The target was a HECT domain-containing protein from Clupeocephala.

Target sequence: MLVASRNDIRGLFDVKWSPQGSNKREQEEDTIFLWEWWLMSIENNELDVTFEELLVFVAGADSVPPLGFSHNCEIQFYDQDPGSNRIPYSSTCALILYLPRSITEEAMFKDLMQMAIKGSVGFGKV

Starting nanobody, numbered sequentially along the chain: QVQLVETGGGLVQPGGSLRLSCTASGFTVSSYNMTWYRQAPGKQRELVAVINKSGSIINYTDSVRGRFTISRDNTKNMVYLQMNSLKPEDTAVYYCNVLRYRSWGQGTQVTVSS

Every structure and outcome here came from computed models of the interface, and none was measured.

The first candidate changed the binder's asparagine 33 to methionine and asparagine 59 to tyrosine. On the target, Asn33 had touched Phe33 and hydrogen-bonded to Glu29's backbone, while Asn59 lay against Trp37 and Met40, bonding to Ser41 and Trp37's backbone. Relative to the starting design, our baseline, the predicted interaction was far weaker. No reliable pose emerged, perhaps because those hydrogen bonds were disrupted.

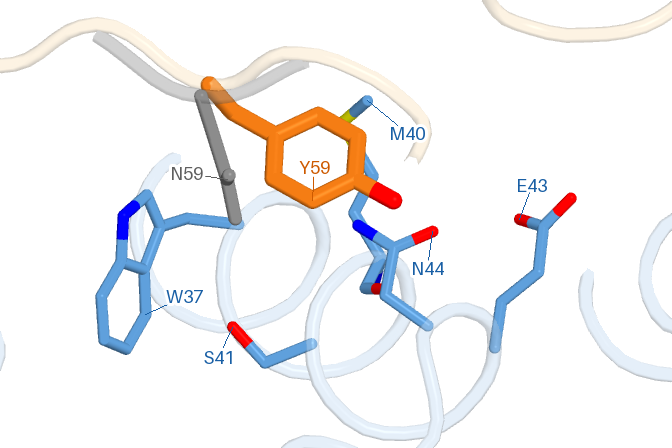
Asparagine 59 to tyrosine, overlaid on the baseline pose near target Trp37, Met40 and Ser41, with the old side chain gray, the new orange and target residues blue. Only one of the repeated predictions is pictured each time, with dashes for its possible hydrogen bonds; the text goes by what most predictions agree on, which may be fewer bonds.

Next came leucine 99 to methionine and arginine 100 to phenylalanine, in CDR3. Leu99 had nestled against the target's Ile32, Phe33 and Glu36, and Arg100 had formed a salt bridge with its Glu29. The modelled variant associated far less readily than the baseline. Its placement was too uncertain to show why.

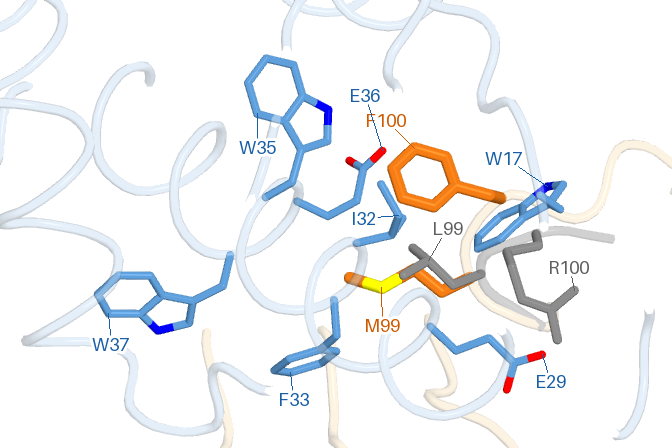
Leucine 99 to methionine and arginine 100 to phenylalanine, overlaid on the baseline pose near target Glu29, Ile32 and Phe33.

Serine 31 to lysine and isoleucine 58 to threonine altered a CDR1 residue without steady contacts and a CDR2 residue that grazed the target's Trp37. This candidate was predicted to engage more strongly and became the baseline. Neither position gained contacts, so the improvement went unexplained.

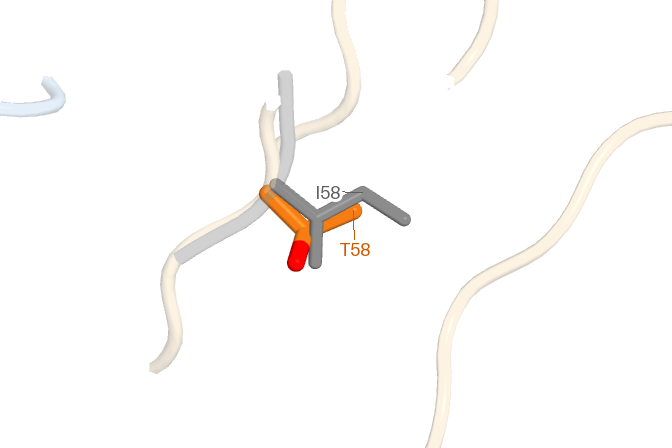
Isoleucine 58 to threonine, with no target residue close enough to draw.

In CDR2, valine 50 to isoleucine accompanied asparagine 59 to arginine. Val50 had rested on the target's Phe33 and Met40, beside Asn59's site at Trp37 and Ser41. Expected affinity decreased. Ile50 additionally reached target Glu36 and Trp37, and Arg59 paired with Glu46, but the bond to Trp37's backbone disappeared. That bond may have mattered more than the additions.

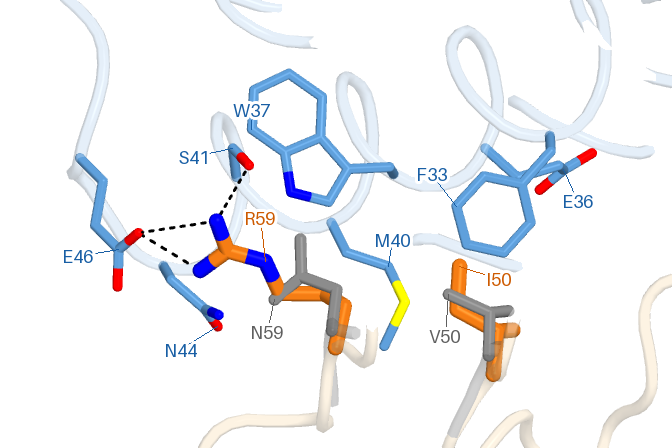
Valine 50 to isoleucine and asparagine 59 to arginine, among target Phe33, Trp37, Met40 and Glu46.

Then came isoleucine 57 to serine and arginine 100 to alanine. Ile57 had touched the target's Phe33, Trp37 and Glu106. In this baseline, Arg100 lay against target Trp17 and Ile32, paired with Glu36 and close to Arg10. The predicted interaction strengthened, and both mutations were kept. Ser57 hydrogen-bonded to Glu106, while Ala100 still touched Trp17. A polar partner for the glutamate, or less repulsion from Arg10, may have outweighed the lost salt bridge.

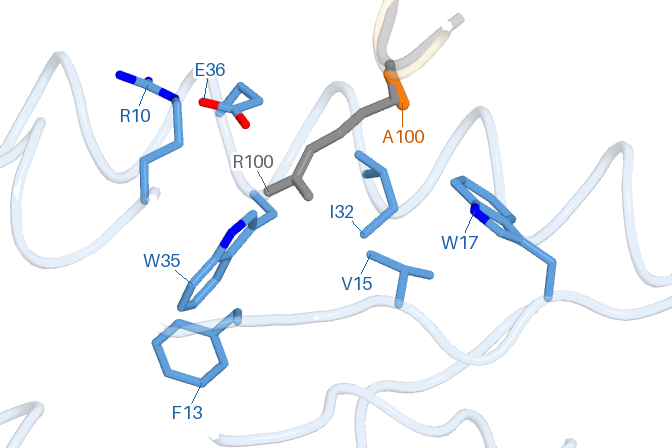
Arginine 100 to alanine, near target Arg10, Trp17, Ile32 and Glu36.

Asparagine 33 to lysine was paired with asparagine 59 to tyrosine. Asn33 now bonded to the target's Asp30 as well as Glu29's backbone, and Asn59 still held Trp37 and Ser41. Modelled association was far poorer, with no dependable pose. Lysine might have complemented the acids, but either replacement could have been too long for its site.

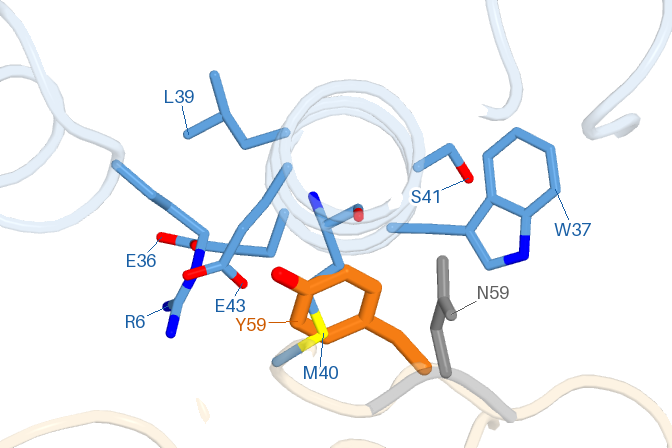
Asparagine 59 to tyrosine, overlaid on the baseline pose near target Trp37, Met40 and Ser41.

Asparagine 52 to lysine and tyrosine 101 to threonine replaced a residue resting on the target's Phe33 and one hydrogen-bonded to its Gln20. Predicted engagement was far weaker. Lys52 formed salt bridges with target Glu105 and Glu106, and Thr101 touched Trp17. However, the binder's Ser57 lost its contacts and Asn59 released target Ser41, suggesting that the new charge pairs came at the expense of CDR2's fit.

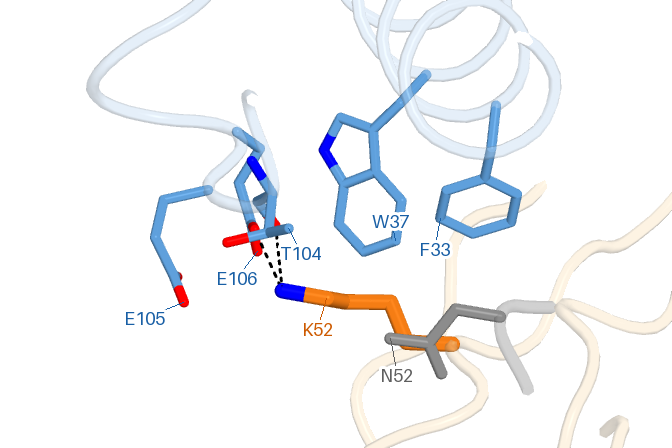
Asparagine 52 to lysine, near target Phe33, Trp37, Glu105 and Glu106.

Another candidate carried isoleucine 51 to alanine and asparagine 52 to serine. Ile51 had only brushed the target's Phe33, which Asn52 contacted directly. Expected affinity fell. Both smaller residues merely skimmed the target, and the binder's Ser57 again lost target Phe33 and Glu106, so the loop had probably shifted.

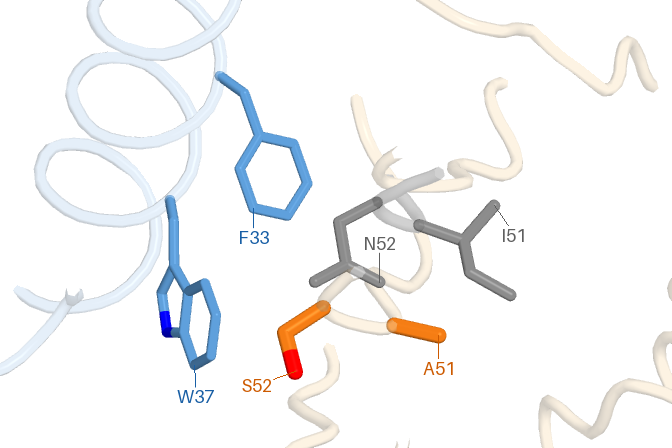
Isoleucine 51 to alanine and asparagine 52 to serine, beside target Phe33 and Trp37.

Isoleucine 51 to asparagine came with serine 57 to threonine, both beside the target's Phe33, with Ser57 also bonded to its Glu106. The predicted interaction became far weaker. Thr57 kept that bond and added target Trp37, but the binder's Thr61 and Asp62 lost target Glu43. Ile51 usually faces a nanobody's core, so a polar replacement might have unsettled the loop.

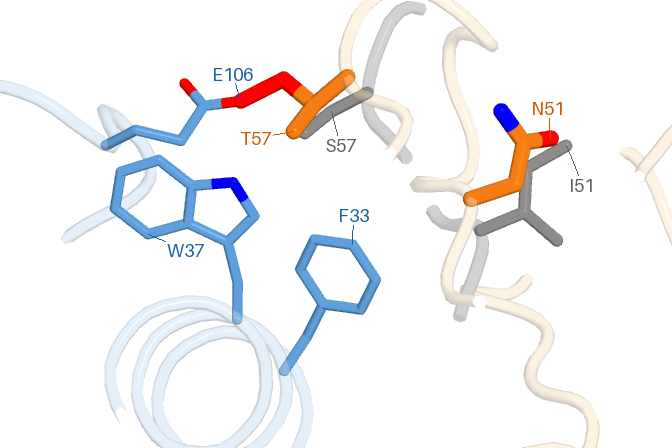
Isoleucine 51 to asparagine and serine 57 to threonine, near target Phe33, Trp37 and Glu106.

Threonine 58 to methionine and tyrosine 101 to histidine changed a residue grazing the target's Trp37 and the partner of its Gln20. The modelled variant associated about as readily as the baseline, which stayed in place. Met58 remained peripheral and His101 made no steady contact, suggesting that the Gln20 bond was dispensable.

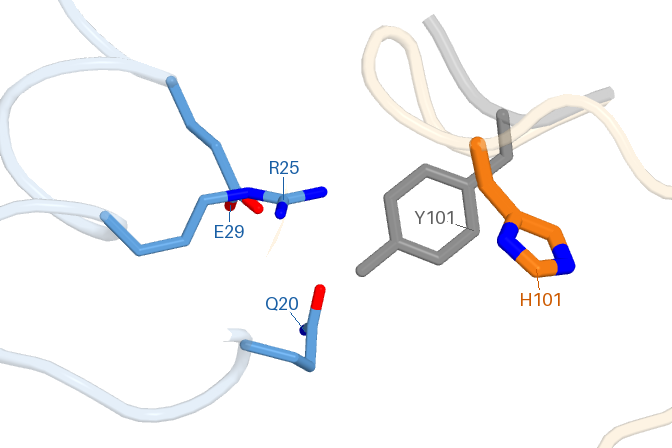
Tyrosine 101 to histidine, near target Gln20, Arg25 and Glu29.

Asparagine 33 to histidine, at the target's Glu29, Asp30 and Phe33, was combined with tyrosine 101 to lysine, at its Gln20. This candidate was predicted to engage more strongly and became the baseline. His33 lay against all of Glu29, Asp30 and Phe33, retaining the Asp30 hydrogen bond. Lys101 merely sat near the like-charged target Arg10. Histidine's compact polar ring was thus the likelier contributor, though it was not tested alone.

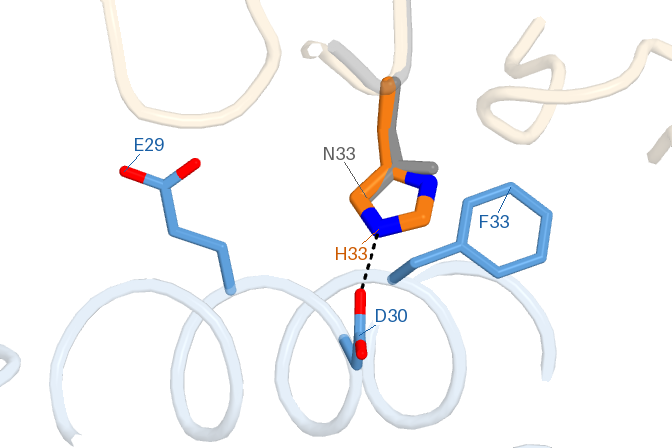
Asparagine 33 to histidine, beside target Glu29, Asp30 and Phe33.

Next were asparagine 52 to histidine, on the target's Phe33, and leucine 99 to lysine, against its Ile32, Phe33 and Glu36. Expected affinity dropped sharply. His52 still touched Phe33, but Lys99 kept only a salt bridge to Glu36, and the binder's His33 no longer lay against target Glu29 and Asp30. The charge pair was probably poor compensation for hydrophobic packing.

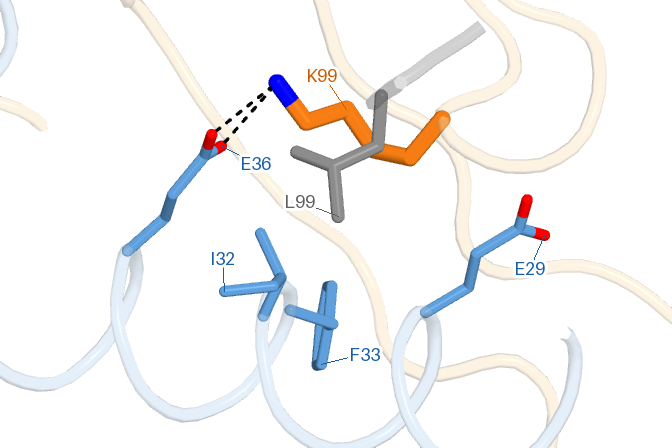
Leucine 99 to lysine, near target Ile32, Phe33 and Glu36.

Histidine 33 to lysine and arginine 102 to histidine replaced the ring at the target's Glu29, Asp30 and Phe33, and a residue skimming its Gln20. The predicted interaction was far weaker, with no trustworthy pose. As with the earlier lysine at this position, positive charge apparently could not substitute for fit, although the accompanying mutation clouded that reading.

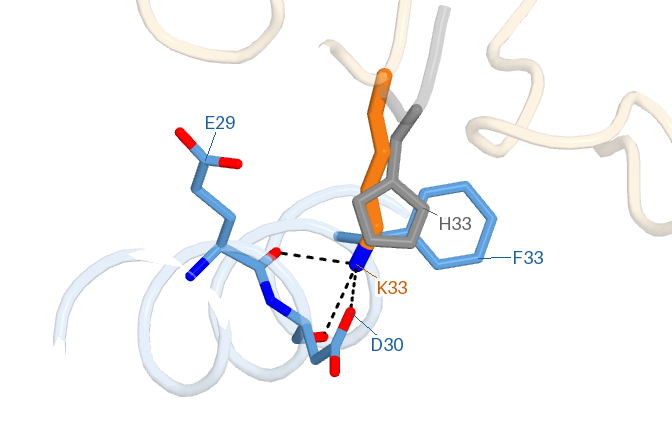
Histidine 33 to lysine, overlaid on the baseline pose near target Glu29, Asp30 and Phe33.

Asparagine 59 to phenylalanine came with alanine 100 to lysine. Asn59 had bonded to the target's Trp37 and Ser41, while Ala100 touched its Trp17 and Glu29. Modelled association was much poorer. Phe59 spread over target Phe33, Glu36, Trp37 and Met40 without hydrogen bonds, and Lys100 paired with Glu36, as arginine once had. The missing bonds or the renewed bulk at 100 could have been responsible.

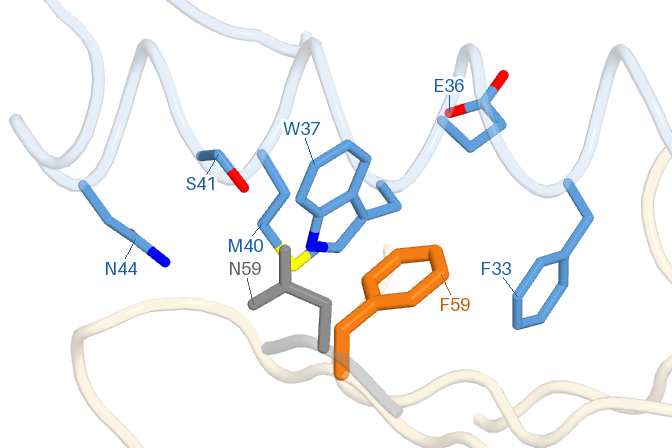
Asparagine 59 to phenylalanine, among target Phe33, Trp37, Met40 and Ser41.

Asparagine 59 to threonine, at that same site, accompanied lysine 101 to arginine, near the target's Arg10. The variant was predicted to engage far less strongly. Arg101 found no steady partner, while Thr59 touched target Trp37 and Met40 but made no hydrogen bonds. Being small and polar seemed insufficient, pointing to the geometry of asparagine's amide.

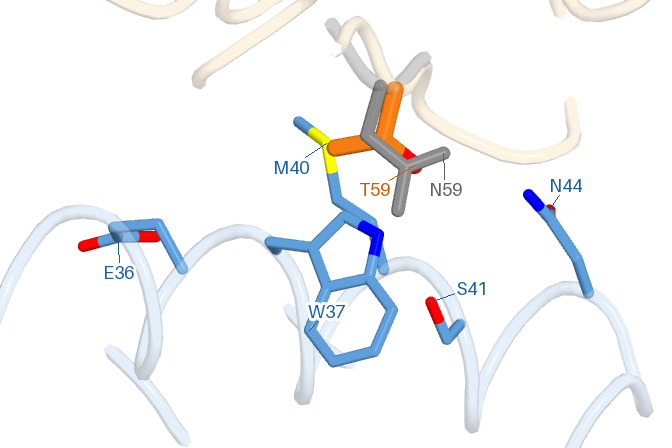
Asparagine 59 to threonine, beside target Trp37, Met40 and Ser41.

Serine 57 to tyrosine and leucine 99 to methionine altered the partner of the target's Glu106 and the residue against its Ile32, Phe33 and Glu36. Expected affinity fell steeply. Met99 preserved leucine's contacts, but Tyr57 touched only Phe33, and the binder's His33 loosened against target Glu29 and Asp30. Losing the Glu106 bond or subtly changing the packing may have hurt.

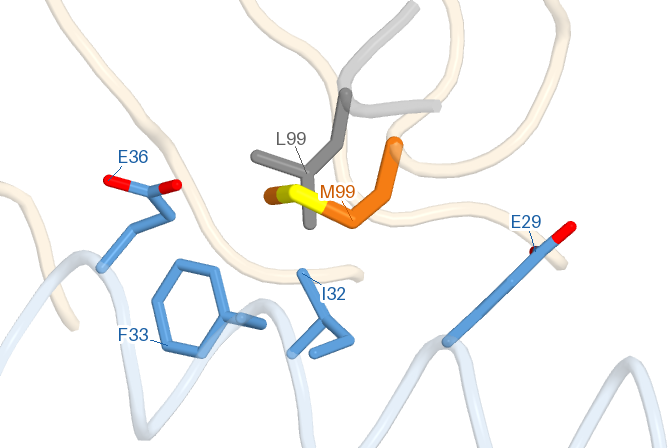
Leucine 99 to methionine, near target Ile32, Phe33 and Glu36.

Valine 50 to leucine, on the target's Phe33 and Met40, was paired with lysine 101 to tryptophan, near its Arg10. The predicted interaction was about unchanged, and the baseline stood. Leu50 added target Glu36 and Trp37, Trp101 made no steady contact, and the binder's Leu47 lost target Arg6 and Arg10. Gains and losses may have cancelled.

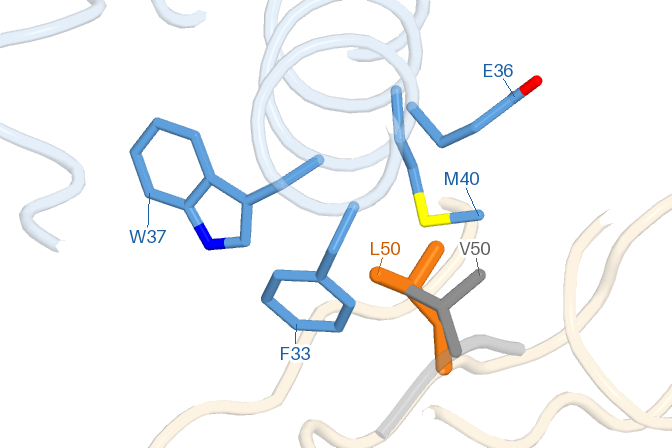
Valine 50 to leucine, among target Phe33, Glu36, Trp37 and Met40.

Asparagine 52 to tryptophan and asparagine 59 to phenylalanine replaced residues contacting the target's Phe33 and its Trp37, Met40 and Ser41, respectively. Modelled association was far poorer, and no convincing pose appeared. The rings may have crowded the helix, and phenylalanine could not supply asparagine's hydrogen bonds.

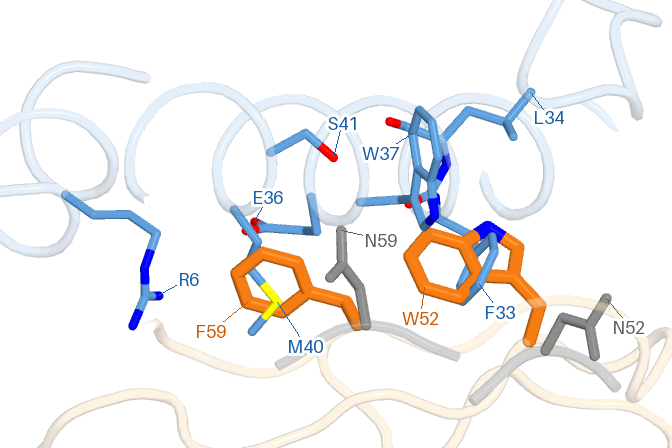
Asparagine 52 to tryptophan and asparagine 59 to phenylalanine, overlaid on the baseline pose near target Phe33, Trp37 and Met40.

Histidine 33 to arginine and asparagine 59 to tryptophan changed the residues bonded to the target's Asp30 and to its Trp37 and Ser41. Predicted engagement was far weaker, again without a reliable pose. Both larger side chains plausibly disrupted closely fitted polar contacts.

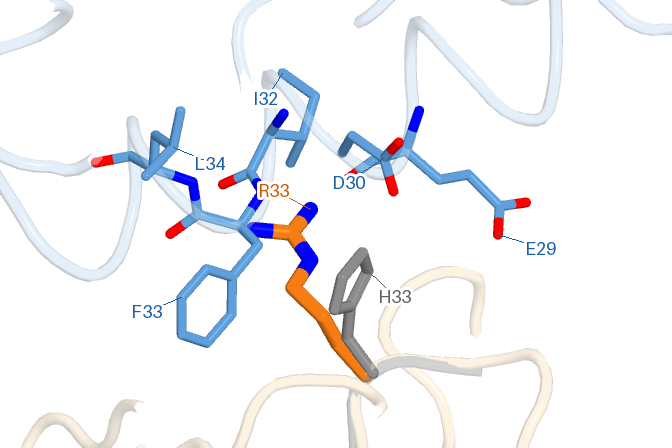
Histidine 33 to arginine, overlaid on the baseline pose near target Glu29, Asp30 and Phe33.

The best design therefore combined serine 31 to lysine, asparagine 33 to histidine, isoleucine 57 to serine, isoleucine 58 to threonine, arginine 100 to alanine and tyrosine 101 to lysine. It was predicted to bind far better than the start, with a confidently modelled interface.

Final sequence: QVQLVETGGGLVQPGGSLRLSCTASGFTVSKYHMTWYRQAPGKQRELVAVINKSGSSTNYTDSVRGRFTISRDNTKNMVYLQMNSLKPEDTAVYYCNVLAKRSWGQGTQVTVSS

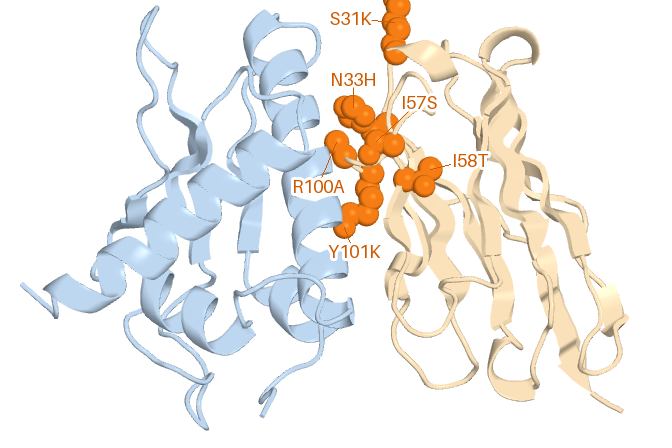
The final complex, with the target pale blue, the binder pale orange and the side chains that differ from the start as orange spheres.

The predictions favored a close fit along the target helix bearing Phe33, Trp37 and Met40. On the binder, that meant aliphatic Val50 and Leu99, compact Asn52, and well-placed hydrogen bonds from His33 to target Asp30, Ser57 to target Glu106, and Asn59 to target Trp37 and Ser41. Small Ala100 suited the space by target Trp17, while binder positions 58 and 101 appeared more tolerant. Around these, the binder's Lys53 paired with target Glu26 and Asp30, and its unmutated framework held target Arg6, Arg10, Glu43, Asn44 and Glu46.

Because mutations came in pairs, individual preferences remained inferences. Still, the predictions argued against replacing the binder's Ile51, Asn52, Asn59 or Leu99, against long flexible chains at 33, against bulk at 57 or 100, and against gaining a salt bridge at the cost of existing packing or hydrogen bonds.